Engineer: The target is the putative Se/S carrier protein-like domain-containing protein.

Target sequence: MGESVLHKDNNTVQMRTILTFPTLHQVLAAEKALRNNEPTKTAARPTPTPPGLGSAICGMSLELLEKENLPKVLECLAKSSLNPAGVHEV

Starting minibinder: SMMEIIKKKASPGNIRELLKEAEKMKKKLKKKKGKGGKKALKEFKKRFGPFYPDIDEVEKYPDDDEDLIRILIVMAESMIENAKALLQ

Co-folded model of the target and the binder:
Amino acid sequence: MGESVLHKDNNTVQMRTILTFPTLHQVLAAEKALRNNEPTKTAARPTPTPPGLGSAICGMSLELLEKENLPKVLECLAKSSLNPAGVHEV
Amino acid sequence: SMMEIIKKKASPGNIRELLKEAEKMKKKLKKKKGKGGKKALKEFKKRFGPFYPDIDEVEKYPDDDEDLIRILIVMAESMIENAKALLQ
């Protein structure tokens, strides 16, 4: 029997931080750049792009395992000229 | 978006068949246990290439067949999620 498991306590909502990219090439290159950079090597994983995040983006995105890593992830990607098309909290 | 691509490229009434094919591909990919990635990519491209405009770039980035299989699984999952969204 399914139980109602309220994973939230109080008013806290767990948000996913999703980085979107225009092309499959760019998301794969970005994931590789993060893996090759020690501060970010475990910071993100490939994930299906959630439906409805916009047009002109590919169906694969990167999800940050912890939102606190966003600054160093963006720094690494900027150094590689692989800035995401968008950063989304979903 | 993947949803818009599926709407344009899947024939009317075929979204459910696309979903079945994507689920079957995901299961097949998981059974490979990280082996045969290049062959799996060829098969994936045959069935789903039109939904990924730069699919030919995929093999350049994985470190090995295990990585390639993992990436293909995520791509199949994207097809599944978007097909389901269109069917609800």

Analyst: Every structure and outcome here is a computed prediction, with no binding measurements behind it.

Engineer: Does the binder mutation K32L gain or lose affinity relative to our starting template?

Analyst: Neither, by prediction, so the template stays. Position 32, in binder helix 2, makes no lasting target contact as lysine or leucine. Elsewhere, binder Y52 meets target L24 and binder Y61 meets the target's own K32, without evident benefit.

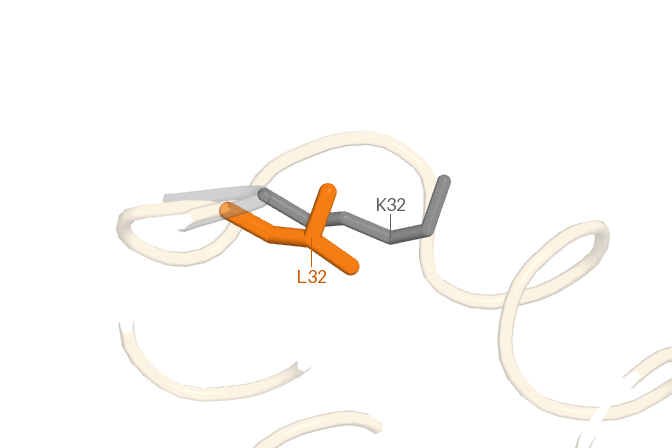
Binder K32L, old side chain gray and new orange, with no target residue (otherwise blue) near enough to draw. Throughout, dashed lines are the polar contacts of just the one model drawn; a bond that most other predictions lack is treated as absent in the text.

Engineer: If the binder carried V74M, would binding get stronger?

Analyst: No, it is predicted to weaken sharply. In binder helix 5, valine rests against target P46, T47, P48 and M60. Methionine keeps only P46 and M60, and binder I71 loses target P46. The longer side chain probably fits this largely nonpolar patch poorly.

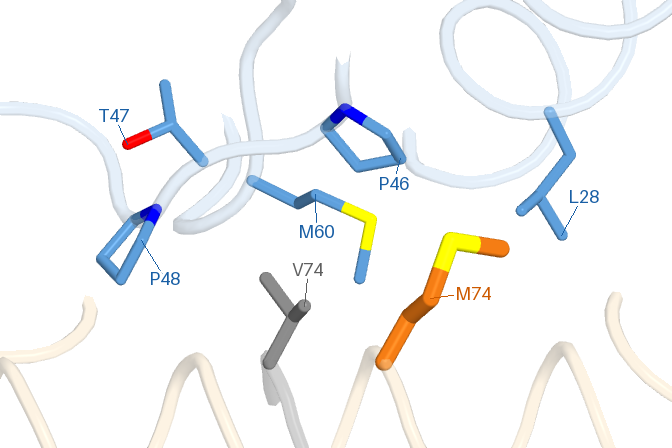
Binder V74M with target L28, P46, T47, P48 and M60.

Engineer: Should I expect I55Y, V58A and D67E to leave binding intact, or change it?

Analyst: Expect a large change for the worse. In binder helix 4, position 55 still only grazes target L24, while A58 gives up valine's packing against target L24 and L28. Binder Y61 also loses target H25 and A29. Binder E67 gains a salt bridge to target R35, but the lost packing may outweigh it.

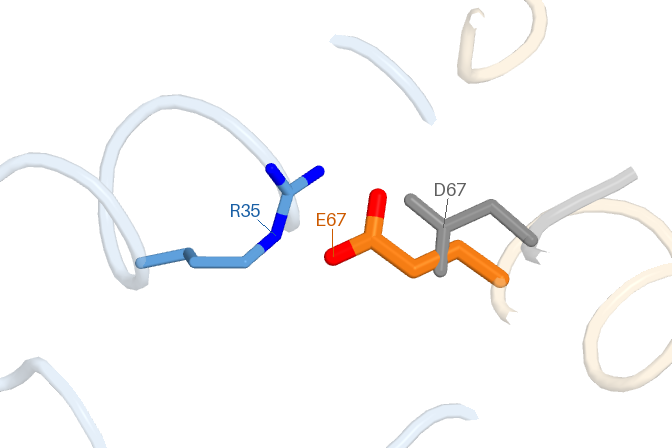
Binder D67E with target R35.

Engineer: Would swapping the template for the S1A, D63E, V74M candidate improve our hit?

Analyst: No, it is a major predicted setback. In the template, S1 brushes the target's G54–I57 loop, D63 pairs with target R35, and V74 sits on the patch around target P48. The candidate cannot be placed reliably, so its contacts are unknown. V74M is a plausible contributor, given its effect alone.

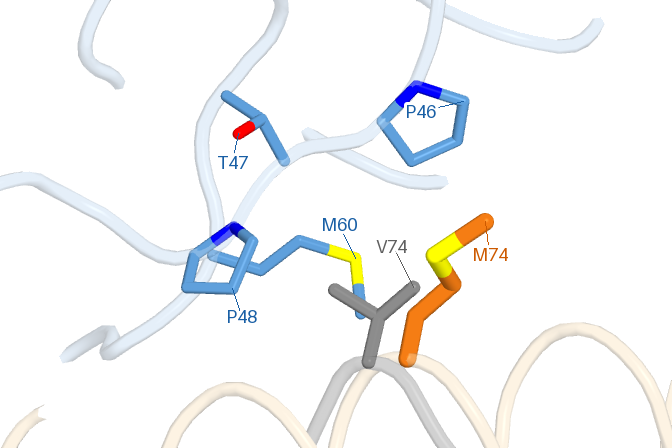
Binder V74M with target P46, T47, P48 and M60.

Engineer: Does a candidate with E4D, D63S, I71L and M75Y gain or lose affinity?

Analyst: It loses a great deal of predicted affinity. Binder S63 cannot keep the salt bridge to target R35, L71 drops target P46, and D4 loses a faint touch on target S55. Binder Y75 still meets target L24 and M60, but other contacts with target H25 and L28 disappear. No single mutation can be blamed.

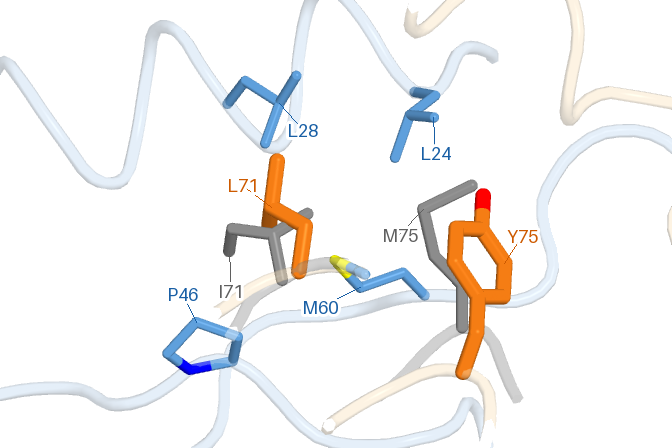
Binder I71L and M75Y with target L24, L28, P46 and M60.

Engineer: Would D54H strengthen binding?

Analyst: No, modelled binding stays about the same. This binder loop aspartate hydrogen-bonds to the backbone of target L24 and H25, whereas histidine keeps only the packing against target T23. The contacts don't explain why that costs so little.

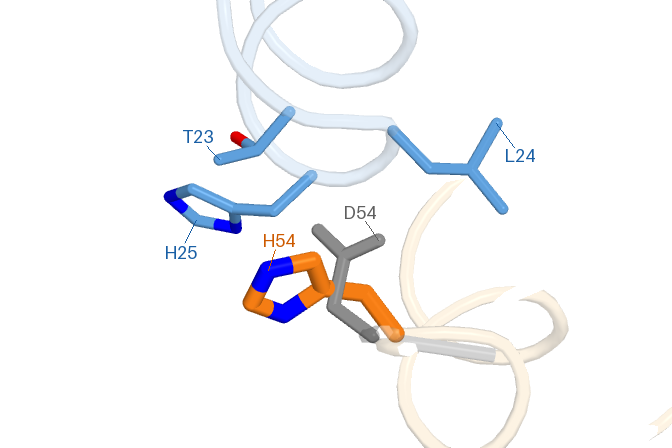
Binder D54H with target T23, L24 and H25.

Engineer: Does L68M leave binding intact, or change it?

Analyst: It changes predicted binding for the better, and this candidate becomes the template. Neither side chain at this helix 5 position holds onto the target, so the effect is presumably indirect. Binder E57 gains a hydrogen bond to target H25, and binder Y61 and E77 reach target K32 and P48 respectively, while binder V58 leaves target L24 and L28.

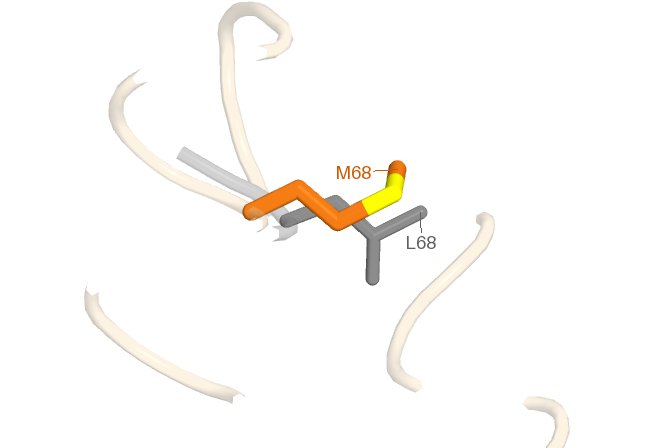
Binder L68M, with no target residue near enough to draw.

Engineer: Would adding M2F, M3A and V74I improve our hit?

Analyst: No, the prediction is a setback. In binder helix 1, F2 turns a glancing contact into packing along target I57, C58 and G59, with a backbone hydrogen bond to target A56. Binder A3 stops brushing target P51 and G52. Binder I74 keeps valine's partners, but E77 loses target P48. These contacts identify no clear culprit.

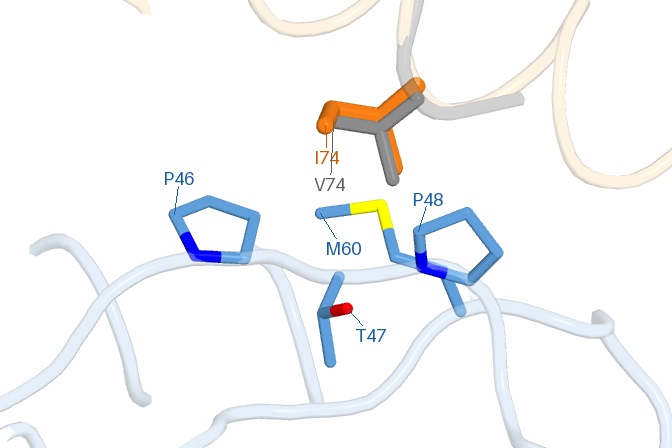
Binder V74I with target P46, T47, P48 and M60.

Engineer: Does V74I alone gain or lose affinity?

Analyst: It loses heavily in the prediction. Isoleucine still covers target P46, T47, P48 and M60, and binder N82 gains target P51, but binder Y61 and I71 lose target K32 and P46 respectively. In this template, the extra methyl group may shift how helix 5 sits.

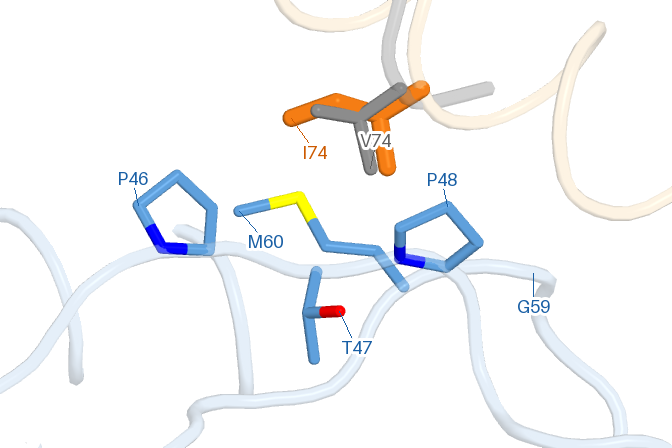
Binder V74I with target P46, T47, P48, G59 and M60.

Engineer: If the binder carried just M2F, would it bind more strongly?

Analyst: No, computed binding is about level, so the template keeps methionine. The ring again lies along target I57 to G59, and the backbone bond to target A56 returns. Binder E57 loses its hydrogen bond to target H25 and binder E77 leaves target P48, perhaps offsetting the gain.

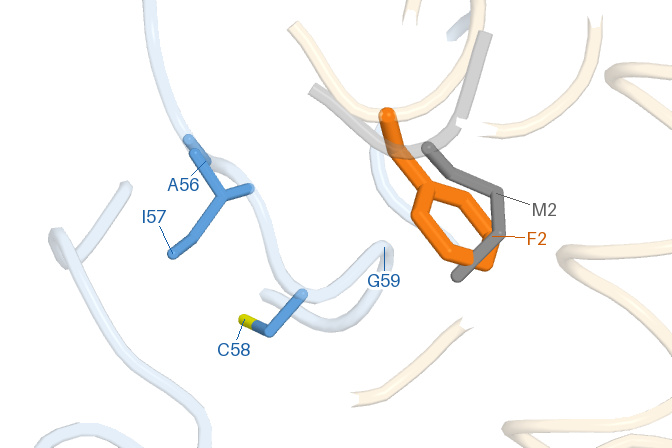
Binder M2F with target A56, I57, C58 and G59.

Engineer: Should I expect D63W, I71L and E81I to change binding?

Analyst: Yes, expect it to become much weaker. Binder W63 trades the salt bridge with target R35 for packing against target L28, and L71 again misses target P46. Binder I81 adds target P51 to P48, but the new nonpolar contacts apparently cannot cover the losses.

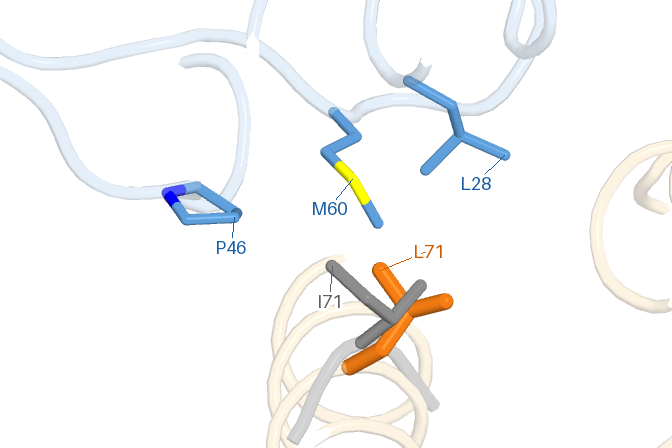
Binder I71L with target L28, P46 and M60.

Engineer: Would K32L improve our hit now that the template carries M68?

Analyst: No, it is predicted to be a lateral move. Neither lysine nor leucine engages the target from this binder position, and the other contacts are unchanged.

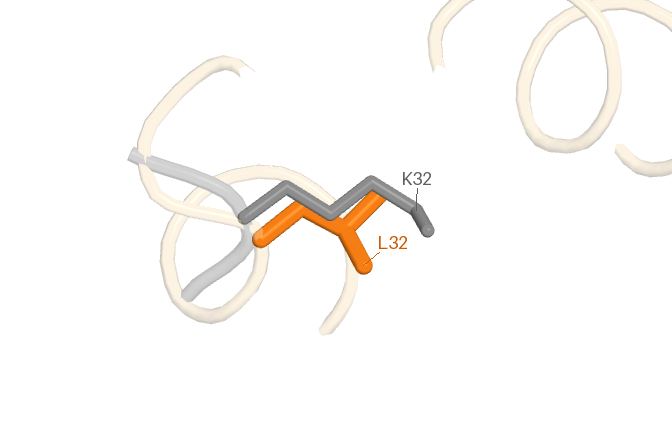
Binder K32L, with no target residue within drawing range.

Engineer: Do M2F, M3A, P50K and R70K together gain or lose affinity?

Analyst: They gain predicted affinity, and all enter the template. Binder F2 lies against target I57, C58 and G59, and binder I5 joins it at I57. Binder A3 and K50 have no stable target partners. Binder R70 pairs with target E31 but sits near the positive target R35, whereas K70 does neither. Relief of that repulsion may help, though the mutation is not isolated.

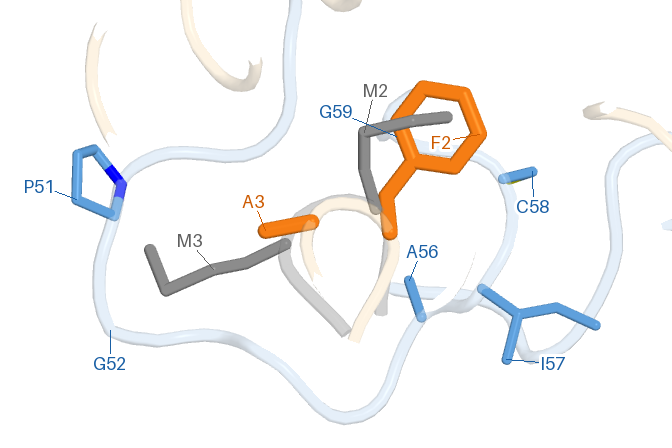
Binder M2F and M3A with target P51, G52 and A56 to G59.

Engineer: Would F2M, K32L, Y61H and D67E make binding stronger?

Analyst: No, it is modelled as weaker. Binder M2 only skims the target loop that phenylalanine covers, and L32 remains unengaged. Binder H61 keeps the hydrogen bond to target H25 but stops packing against target K32, and its backbone bond moves there from target R35. Binder E67 retains aspartate's salt bridge to target R35 while approaching the negative target E31. Reduced packing and repulsion could both contribute.

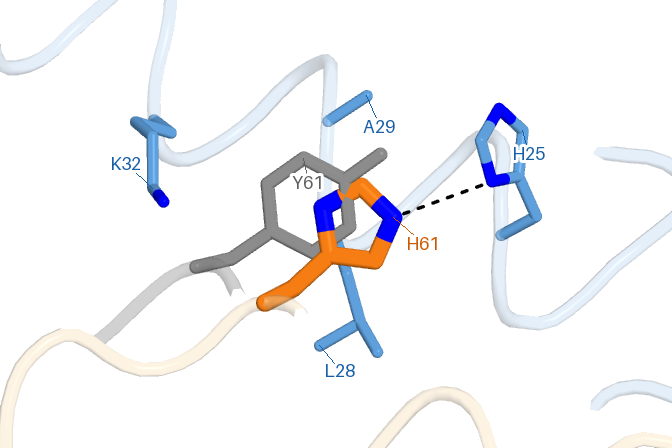
Binder Y61H with target H25, L28, A29 and K32.

Engineer: Does P62A change binding, or leave it intact?

Analyst: It leaves predicted binding intact, and proline stays. Neither residue in this binder loop makes a persistent target contact. Binder S1 gains target G52 and G54, while binder Y61 loses its hydrogen bond to target H25 and D67 its salt bridge to target R35. The shifts may roughly cancel.

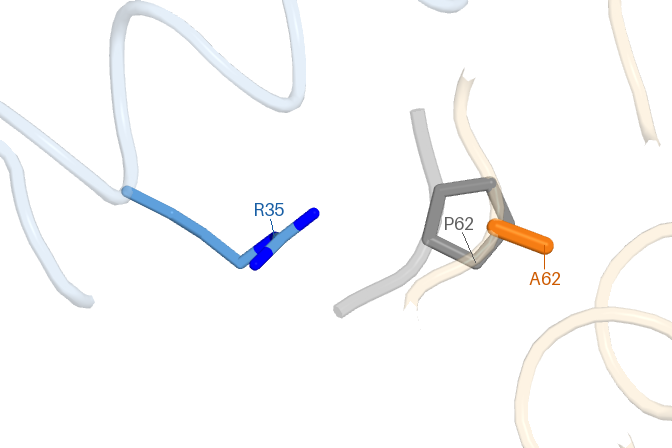
Binder P62A with target R35.

Engineer: Would switching to the F2L, M68I, V74A, S78T candidate be an improvement?

Analyst: No, a large setback is predicted. Binder L2 merely grazes target I57 and C58, and A74 keeps only target P46. Binder T78 loses serine's hydrogen bond to the target G59 backbone and its close packing against target P48 and G59. Binder position 68 remains out of contact. Thinner packing at several sites is the likely cause.

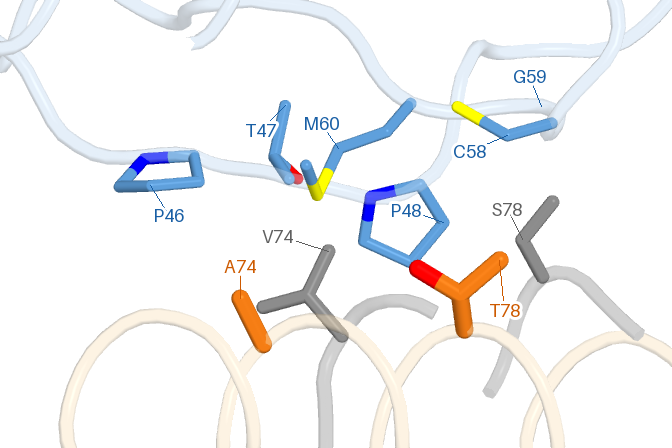
Binder V74A and S78T with target P46 to P48 and C58 to M60.

Engineer: Does combining V74I, S78A and M79L gain or lose affinity?

Analyst: It gains affinity in the prediction and becomes the template. Binder I74 keeps valine's partners, while A78 still rests against target P48 and G59 without serine's hydrogen bond. Binder L79, like methionine, has no lasting target contact, and binder S1 picks up target G52 and G54. Since V74I alone does badly in an earlier template, the smaller residue a helical turn away may make room for it, though M79L or the intervening mutations could also matter.

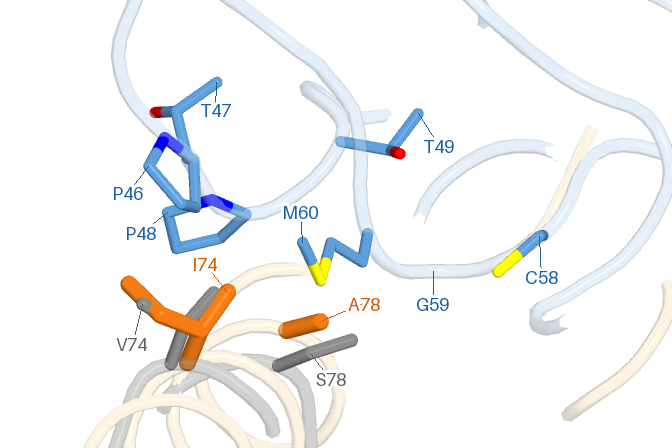
Binder V74I and S78A with target P46 to T49 and C58 to M60.

Engineer: If the binder carried D54E, would binding get stronger?

Analyst: No, it is expected to weaken, so aspartate stays. Glutamate keeps the hydrogen bonds to the backbone of target L24 and H25 but loses the packing against L24. Binder Y52 leaves target L24 and G59, and binder S1 loses its bond to target G54. The longer side chain may push the binder loop outward.

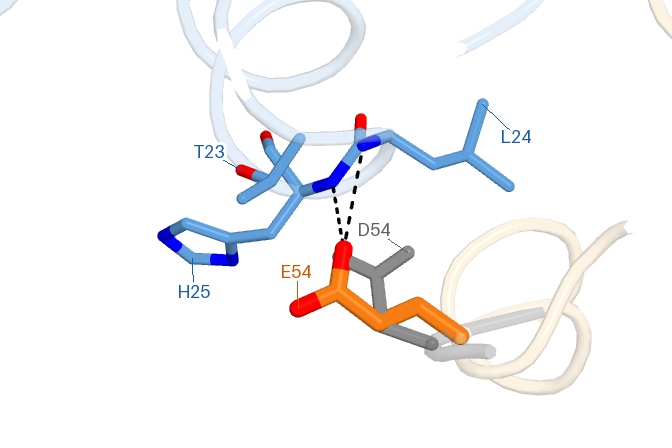
Binder D54E with target T23, L24 and H25.

Engineer: Which design is best overall?

Analyst: The one carrying M2F, M3A, P50K, L68M, R70K, V74I, S78A and M79L. It is predicted to bind far better than the start, with a confidently modelled interface.

Final sequence: SFAEIIKKKASPGNIRELLKEAEKMKKKLKKKKGKGGKKALKEFKKRFGKFYPDIDEVEKYPDDDEDMIKILIIMAEALIENAKALLQ

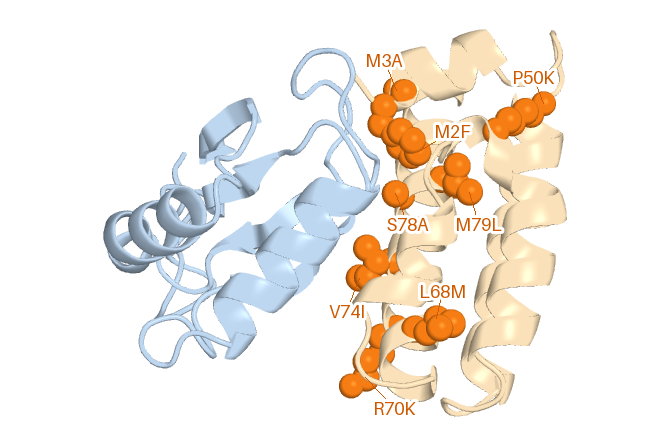
The final complex, with the target pale blue, the binder pale orange and the mutated side chains as orange spheres.

Engineer: What does this target want from a binder?

Analyst: The predictions favor a closely fitted nonpolar face on binder helix 5: I71 against target L28, P46 and M60, I74 across target P46 to P48 and M60, M75 on target L24, and a small A78 beside target P48 and G59. Around it, they favor an aromatic Y61 along the target's H25–K32 helix, a short acidic D54 at the backbone of target L24 and H25, and an acidic D63 facing target R35. Histidine is tolerated at binder position 54. Binder F2 covers target C58 and G59, though it brings no clear gain alone.

They disfavor glutamate at binder position 54, methionine at 74, and isoleucine at 74 without accompanying changes. Shrinking binder V58 or V74, or replacing Y61, D63 or I71, also looks risky, although that evidence comes only from combined mutations.